The target is an archaeal polymerase nucleotidyl transferase domain-containing protein.

Target sequence: MLRLMGRLWKVLANFRDRVLKDLGDRINAIVVYGSVARGEYRDDSDIDVLIVGSDKEIKSKVSEISYEIDYENNFETFITPVYYTREEIEHRVKVGSPFIYEVLKDGVVLYDDGTFKGIREKMLGARR

Starting minibinder: PSEYEVSRAVMDYLRENSGSGARADAARIHRDPSLRRVLVAGVRARRPDFSAEQVLAALERMVQ

Computed backbone of the complex, before any changes:
């Protein structure tokens, strides 16, 4: 369990580092969710990652980086990115998306320029 | 077409059509001849230059 989780987090750190290297300040947040974030990861699980960015044009590059990593490790991982622009995630917060609430509750932050923290405060504060 | 290109196309299919998660669905599709035919048809609809053999080989690599 600990060795498996150590390898998963190493893969995730590599993903984060490559995304930030290639896309820089166009990335606002990278957040792990799903079974990895809950500590329930199994050998048939995806690695679920939310990426928040400044614009739609970089979505394909984020997806390409995930493919490259999975291919390079012979599909020991299946990284499944979900990409939203800041505007898109803010809209989903306004309409009360159950998906976004679960990410806010369970998500493990790999990178945040303040955007995800601000969204979390807004959604949880509004529910008070 | 390169192995990378075919694998990417199969992964795209899985992500777009997955109900349970792409990894779990890859394994499920691999075990079922009818689902394999549907996957091959779906991948080849976008990349008719890929053969059924290439698509299925990529799927097999993904499930070990």
């Amino acid at each position: 369990m600990l060795r498996l989780m150590g390898r998963l987090w190493k893969v995730l750190a590599n993903f984060r580092d490559r995304v930030l290297k290639d896309l820089g300040d166009r990335i606002n947040a990278i957040v792990v969710y799903g079974s990895v974030a809950r500590g329930e990861y199994r050998d048939d699980s995806d690695i679920d990652v939310l990426i928040v960015g400044s614009d739609k044009e970089i979505k394909s590059k984020v997806s390409e980086i995930s493919y490259e990593i999975d291919y390079e490790n012979n599909f020991e991982t299946f990284i499944t990115p979900v990409y939203y622009t800041r505007e898109e995630i803010e809209h989903r917060v306004k309409v009360g998306s159950p998906f976004i609430y679960e990410v806010l509750k369970d998500g493990v932050v790999l990178y945040d320029d303040g955007t995800f923290k601000g969204i979390r405060e807004k959604m949880l504060g509004a529910r008070r | 077409p390169s192995e990378y290109e075919v694998s990417r196309a199969v992964m795209d299919y899985l992500r777009e059509n997955s109900g349970s998660g792409a990894r779990a669905d890859a394994a499920r599709i691999h075990r079922d001849p009818s689902l394999r035919r549907v996957l091959v048809a779906g991948v080849r609809a976008r990349r008719p230059d890929f053969s059924a053999e290439q698509v299925l080989a990529a799927l097999e690599r993904m499930v070990q």

Nothing here was measured in a binding experiment; every structure and outcome is a computed prediction.

Problem: What does E3G do in the binder's first helix?

Solution: The modelled interface is essentially unchanged. Glutamate and glycine both only graze target Y71, so there seems little to lose. The starting design remains the parent, the best so far and the basis for the next change.

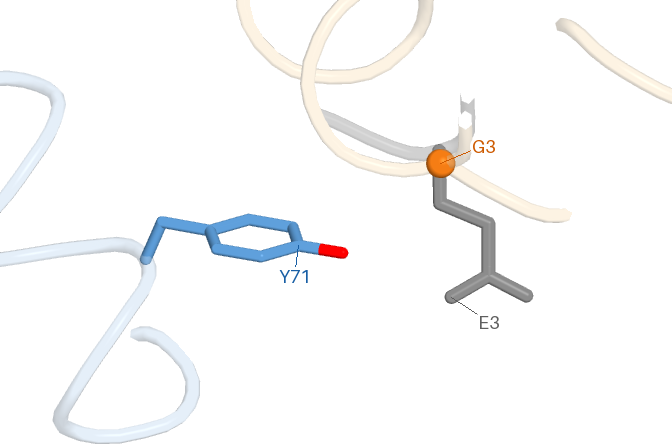
E3G beside target Y71, with the old side chain in gray, the new one in orange and the target in blue. Throughout, dashed lines are the polar contacts of just the one model drawn; the description keeps to bonds found in a majority of the models.

Problem: How does A24N fare in helix 2?

Solution: It is predicted to destabilize the complex and is dropped. Either residue merely brushes target D44, so the contacts don't explain the loss.

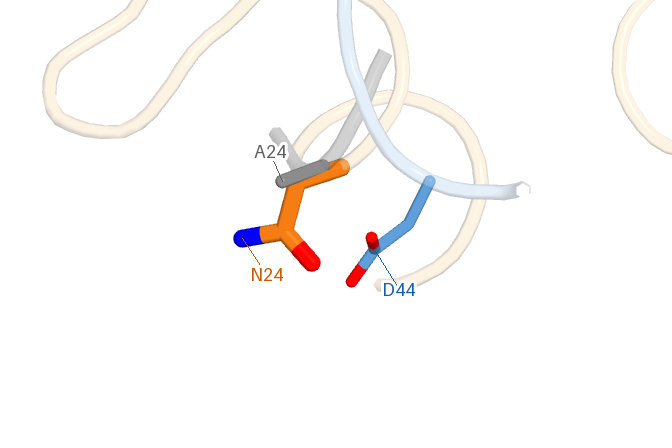
A24N beside target D44.

Problem: What happens when Y4F, D12G and R23L come together?

Solution: The modelled interface deteriorates sharply, and the binder can no longer be placed reliably. In the parent, Y4 lies against target Y67, E68 and Y71, while D12 has no lasting partner. Binder R23 hydrogen-bonds to target Y41 and the backbone of D43, F75 and E76. A leucine side chain cannot make those bonds, but any of the changes could be responsible. None is kept.

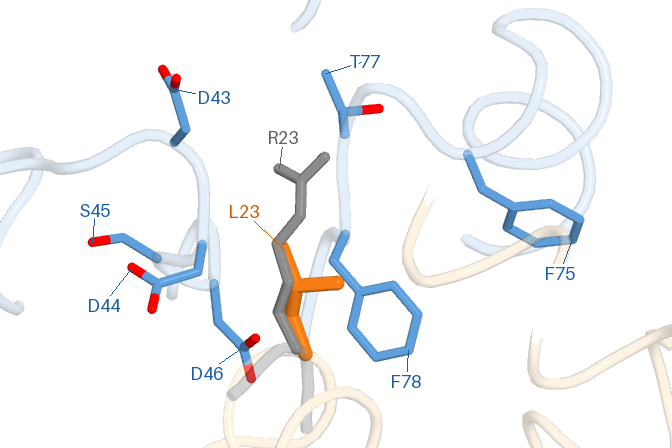
R23L with target D43 to D46, F75, T77 and F78.

Problem: What is the effect of R8L in helix 1?

Solution: The modelled interface deteriorates, so arginine stays. Leucine still rests on target Y67 but gives up the packing and salt bridge with target E64. A positive side chain probably suits this acidic neighborhood better.

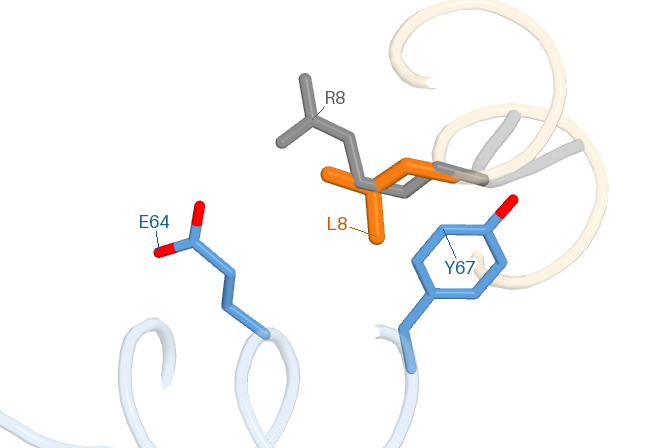
R8L with target E64 and Y67.

Problem: What follows from reversing a charge in helix 1 with D12K?

Solution: The change is predicted to destabilize the complex severely and is discarded. No dependable binding arrangement emerges. Binder D12 has no persistent contact with the target, so the cause is unclear.

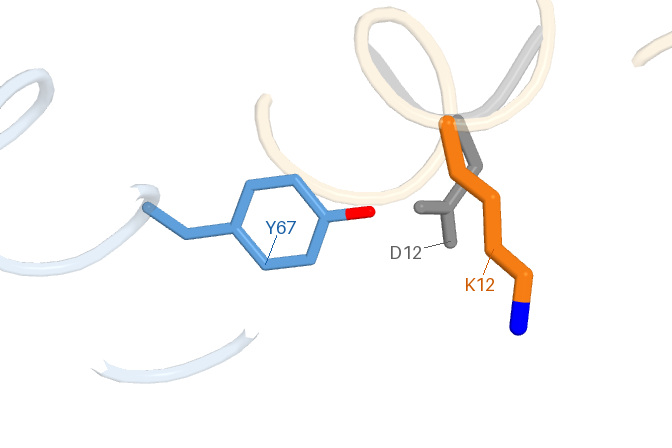
D12K laid onto the parent's pose, near target Y67.

Problem: How do D12R, R15K and G21V behave as a set?

Solution: The modelled interface deteriorates, and the binder docks differently. In the parent, R15 hydrogen-bonds to target S63, S66 and the backbone of I79. Now binder K15 and R12 both form salt bridges with target D46 and lean on F78, while V21, in a binder loop, meets target F75. The new contacts apparently fail to make up for the old arrangement, though no single change can be blamed. The parent stands.

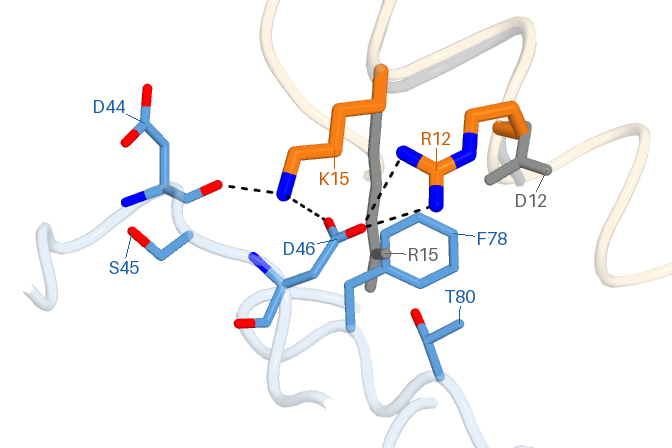
R15K and D12R with target D44, S45, D46, F78 and T80, the old binder laid onto the new pose.

Problem: What does a smaller side chain, M62A, do in helix 4?

Solution: It is predicted to destabilize the complex greatly. Binder M62 nestles against target F75 and F78, and alanine is probably too short to reach these rings. The binder's placement becomes uncertain, and the change is dropped.

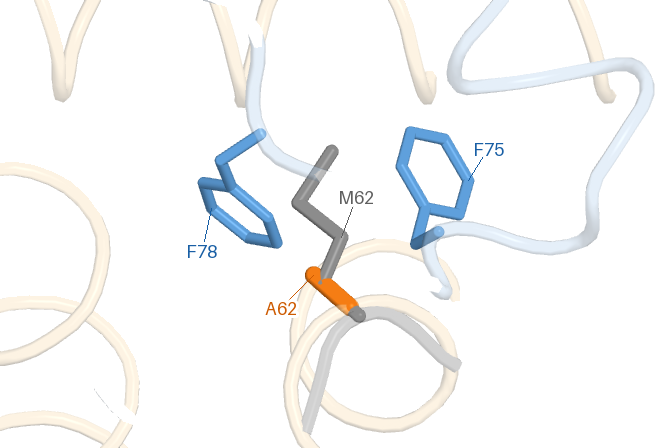
M62A laid onto the parent's pose, with target F75 and F78.

Problem: And a larger one, M62Y?

Solution: The modelled interface again deteriorates badly, with no trustworthy docking. Since both alanine and tyrosine fare poorly, target F75 and F78 seem to favor methionine's combination of reach and flexibility. Binder M62 stays.

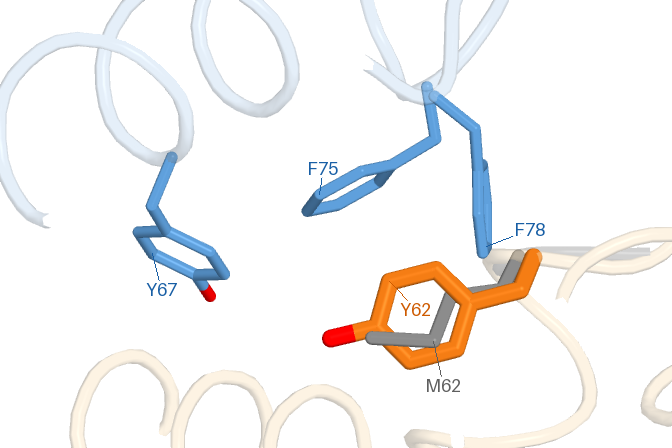
M62Y with target Y67, F75 and F78.

Problem: How does the complex respond to R23Y?

Solution: The change is predicted to destabilize it strongly, leaving the binder without a clear position. Arginine donates hydrogen bonds to the backbone of the acidic target loops around D43 and E76. A rigid, neutral ring probably cannot bridge them in the same way, and the parent is retained.

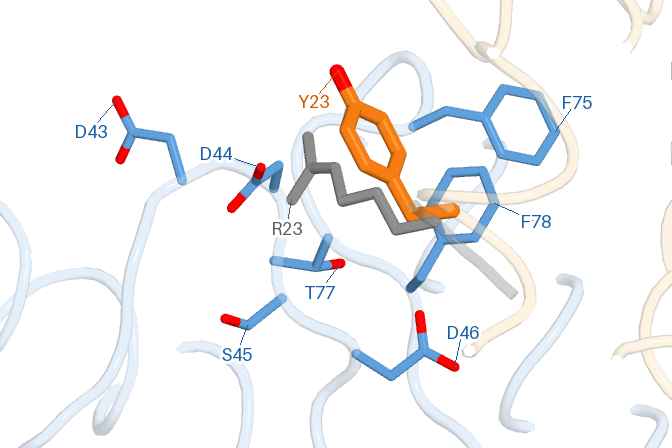
R23Y with target D43 to D46, F75, T77 and F78.

Problem: What about A22V, one position earlier in helix 2?

Solution: The modelled interface improves, and this design becomes the parent. Like alanine, valine touches target F78 and hydrogen-bonds through its backbone to target D46. Its extra bulk may fit the ring more snugly, although binder A26 loses its own contact with that ring.

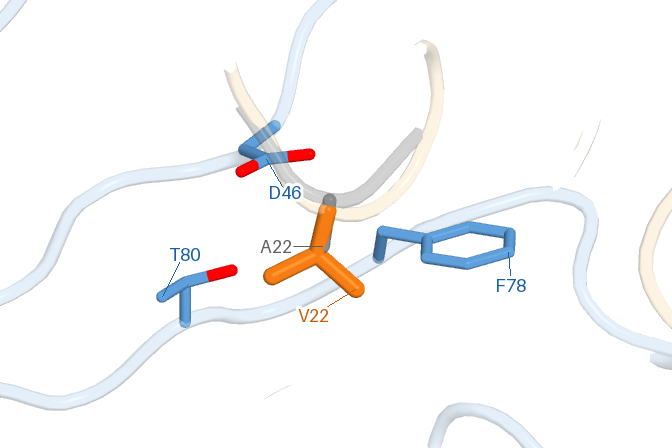
A22V with target D46, F78 and T80.

Problem: What comes of combining Y4R, V22I and R61I?

Solution: Together they are predicted to destabilize the complex severely, and none is kept. All the replaced residues touch target aromatics: binder Y4 meets Y67 and Y71, V22 meets F78, and R61 meets Y71 and F75. R61 also hydrogen-bonds to target Y71 and N74. Disturbing this packing may be why no credible pose remains, but the individual effects cannot be separated.

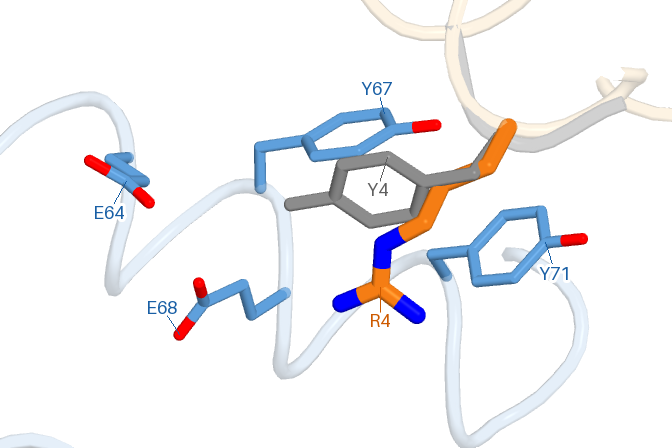
Y4R with target E64, Y67, E68 and Y71.

Problem: What does Q54E do in helix 4?

Solution: The modelled interface improves greatly, making this the new parent. Neither glutamine nor glutamate holds a contact with the target, and binder R61 even loses its packing against target F75. The contacts do not account for this gain.

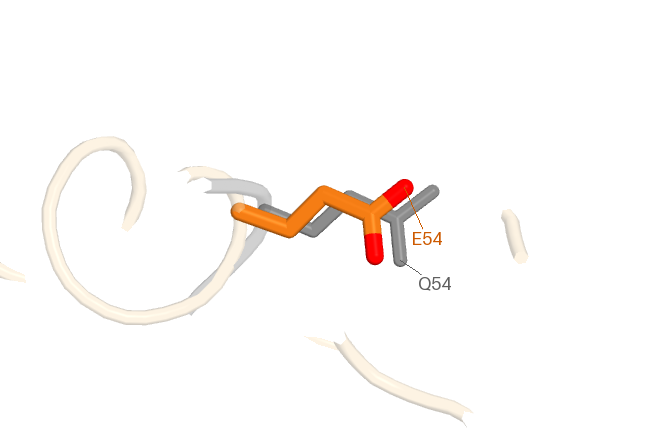
Q54E, with no target residue close enough to draw.

Problem: How do R23K, A27R and F50L fare together?

Solution: They are predicted to stabilize the complex, and all pass into the parent. Binder K23 keeps the hydrogen bonds to the backbone of target D43 and E76, though not those to Y41 and F75. Binder R27 adds a salt bridge to target D43, where alanine had no regular contact, while loop position 50 still has no stable partner. The salt bridge is a plausible contributor, but this design does not isolate it.

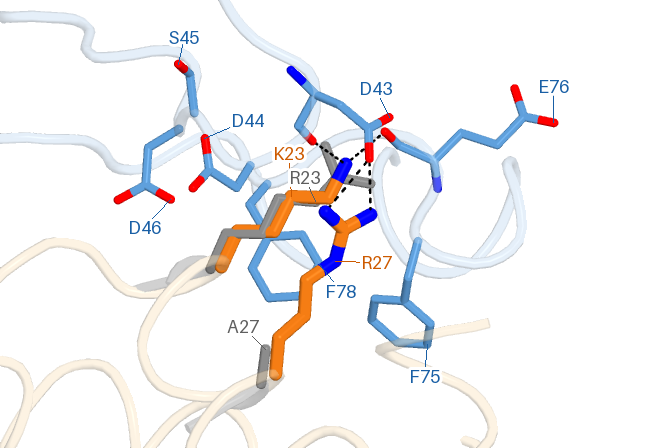
R23K and A27R with target D43 to D46, F75, E76 and F78.

Problem: What does Y4F do on its own?

Solution: The modelled interface deteriorates, so tyrosine stays. Phenylalanine still lies against target Y67 and Y71 and also touches E68, but its backbone loses the hydrogen bond to Y67. Removing the hydroxyl may subtly shift how helix 1 sits.

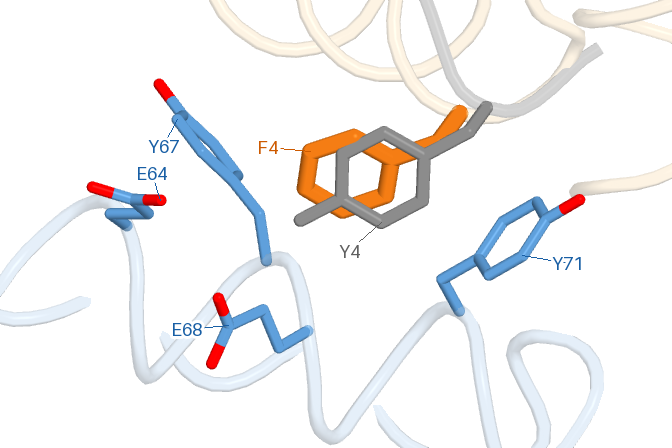
Y4F with target E64, Y67, E68 and Y71.

Problem: What happens when K23R restores the original arginine?

Solution: Predicted stability is about the same, and the parent keeps lysine. Arginine regains hydrogen bonds to target Y41 and the F75 backbone, so these appear dispensable here. This also suggests that the earlier gain came from A27R, F50L or both.

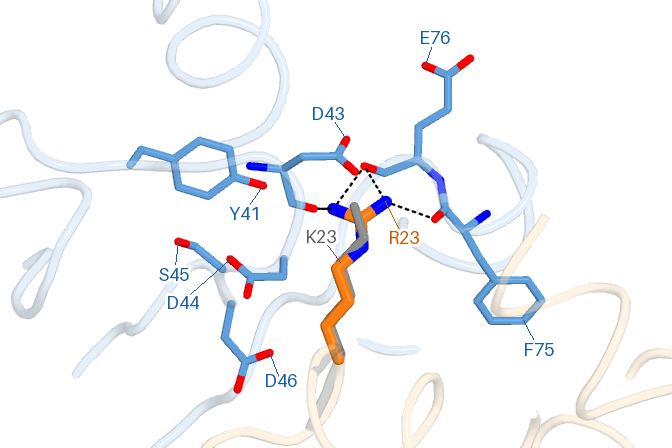
K23R with target Y41, D43 to D46, F75 and E76.

Problem: And K23F at the same position?

Solution: The modelled interface deteriorates sharply, with no convincing placement, and the change is dropped. A phenyl ring cannot replace lysine's hydrogen bonds to the backbone of target D43 and E76. As with tyrosine, the likely problem is the loss of a flexible, positive donor.

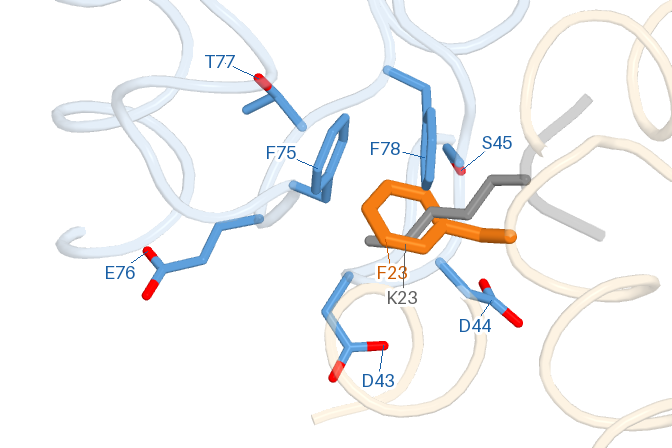
K23F with target D43 to S45 and F75 to F78.

Problem: How does R8K compare with the parent?

Solution: The modelled interface holds steady, and the parent keeps arginine. Both residues rest on target Y67 and hydrogen-bond to it through their backbone. Neither forms a salt bridge with target E64 here, so any advantage over leucine may reflect charge more generally.

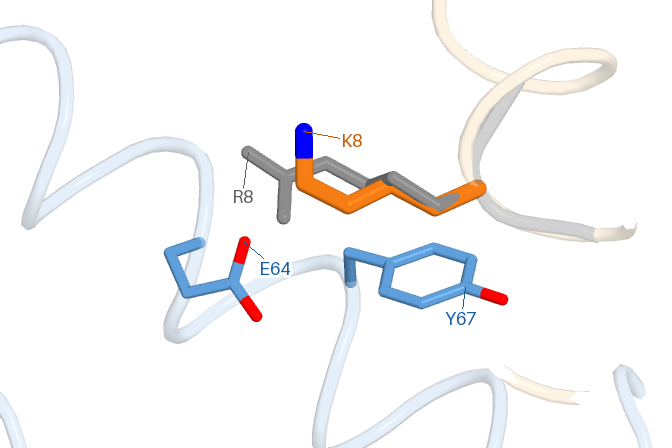
R8K with target E64 and Y67.

The best design carries A22V, R23K, A27R, F50L and Q54E. Its interface is confidently modelled and greatly improved over the start.

Final sequence: PSEYEVSRAVMDYLRENSGSGVKADARRIHRDPSLRRVLVAGVRARRPDLSAEEVLAALERMVQ

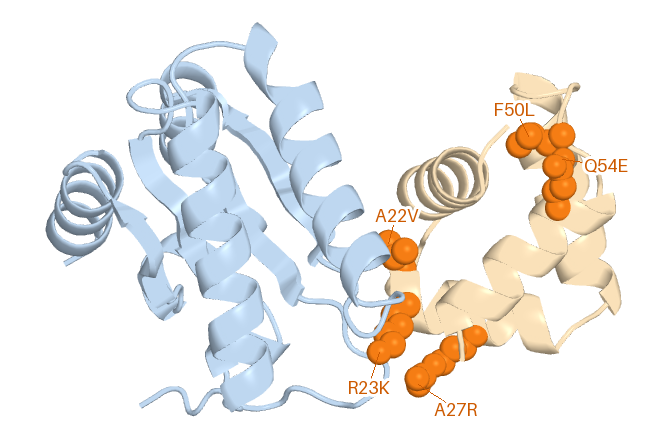
The final complex, with the target in pale blue, the binder in pale orange and side chains that differ from the start as orange spheres.

The predictions favor a binder that covers the target's aromatic patch of Y67, Y71, F75 and F78. Binder Y4, S7, R8 and M11 do this from helix 1, joined by V22, R61 and M62. Tyrosine is preferred to phenylalanine at position 4, valine to alanine at 22, and methionine to alanine or tyrosine at 62. Position 8 accepts arginine or lysine but fares worse with leucine.

Around that patch, the predictions favor long, positive hydrogen-bond donors. Lysine or arginine at binder position 23 links the target's acidic loops, R27 pairs with target D43, and R15 reaches target S63, S66 and I79, although positions 15 and 27 are never changed alone. Away from direct contact, glutamate is favored at binder position 54 and aspartate over lysine at 12, for reasons that remain unclear. The single changes the predictions most strongly disfavor are an aromatic ring at 23, alanine or tyrosine at 62, and lysine at 12.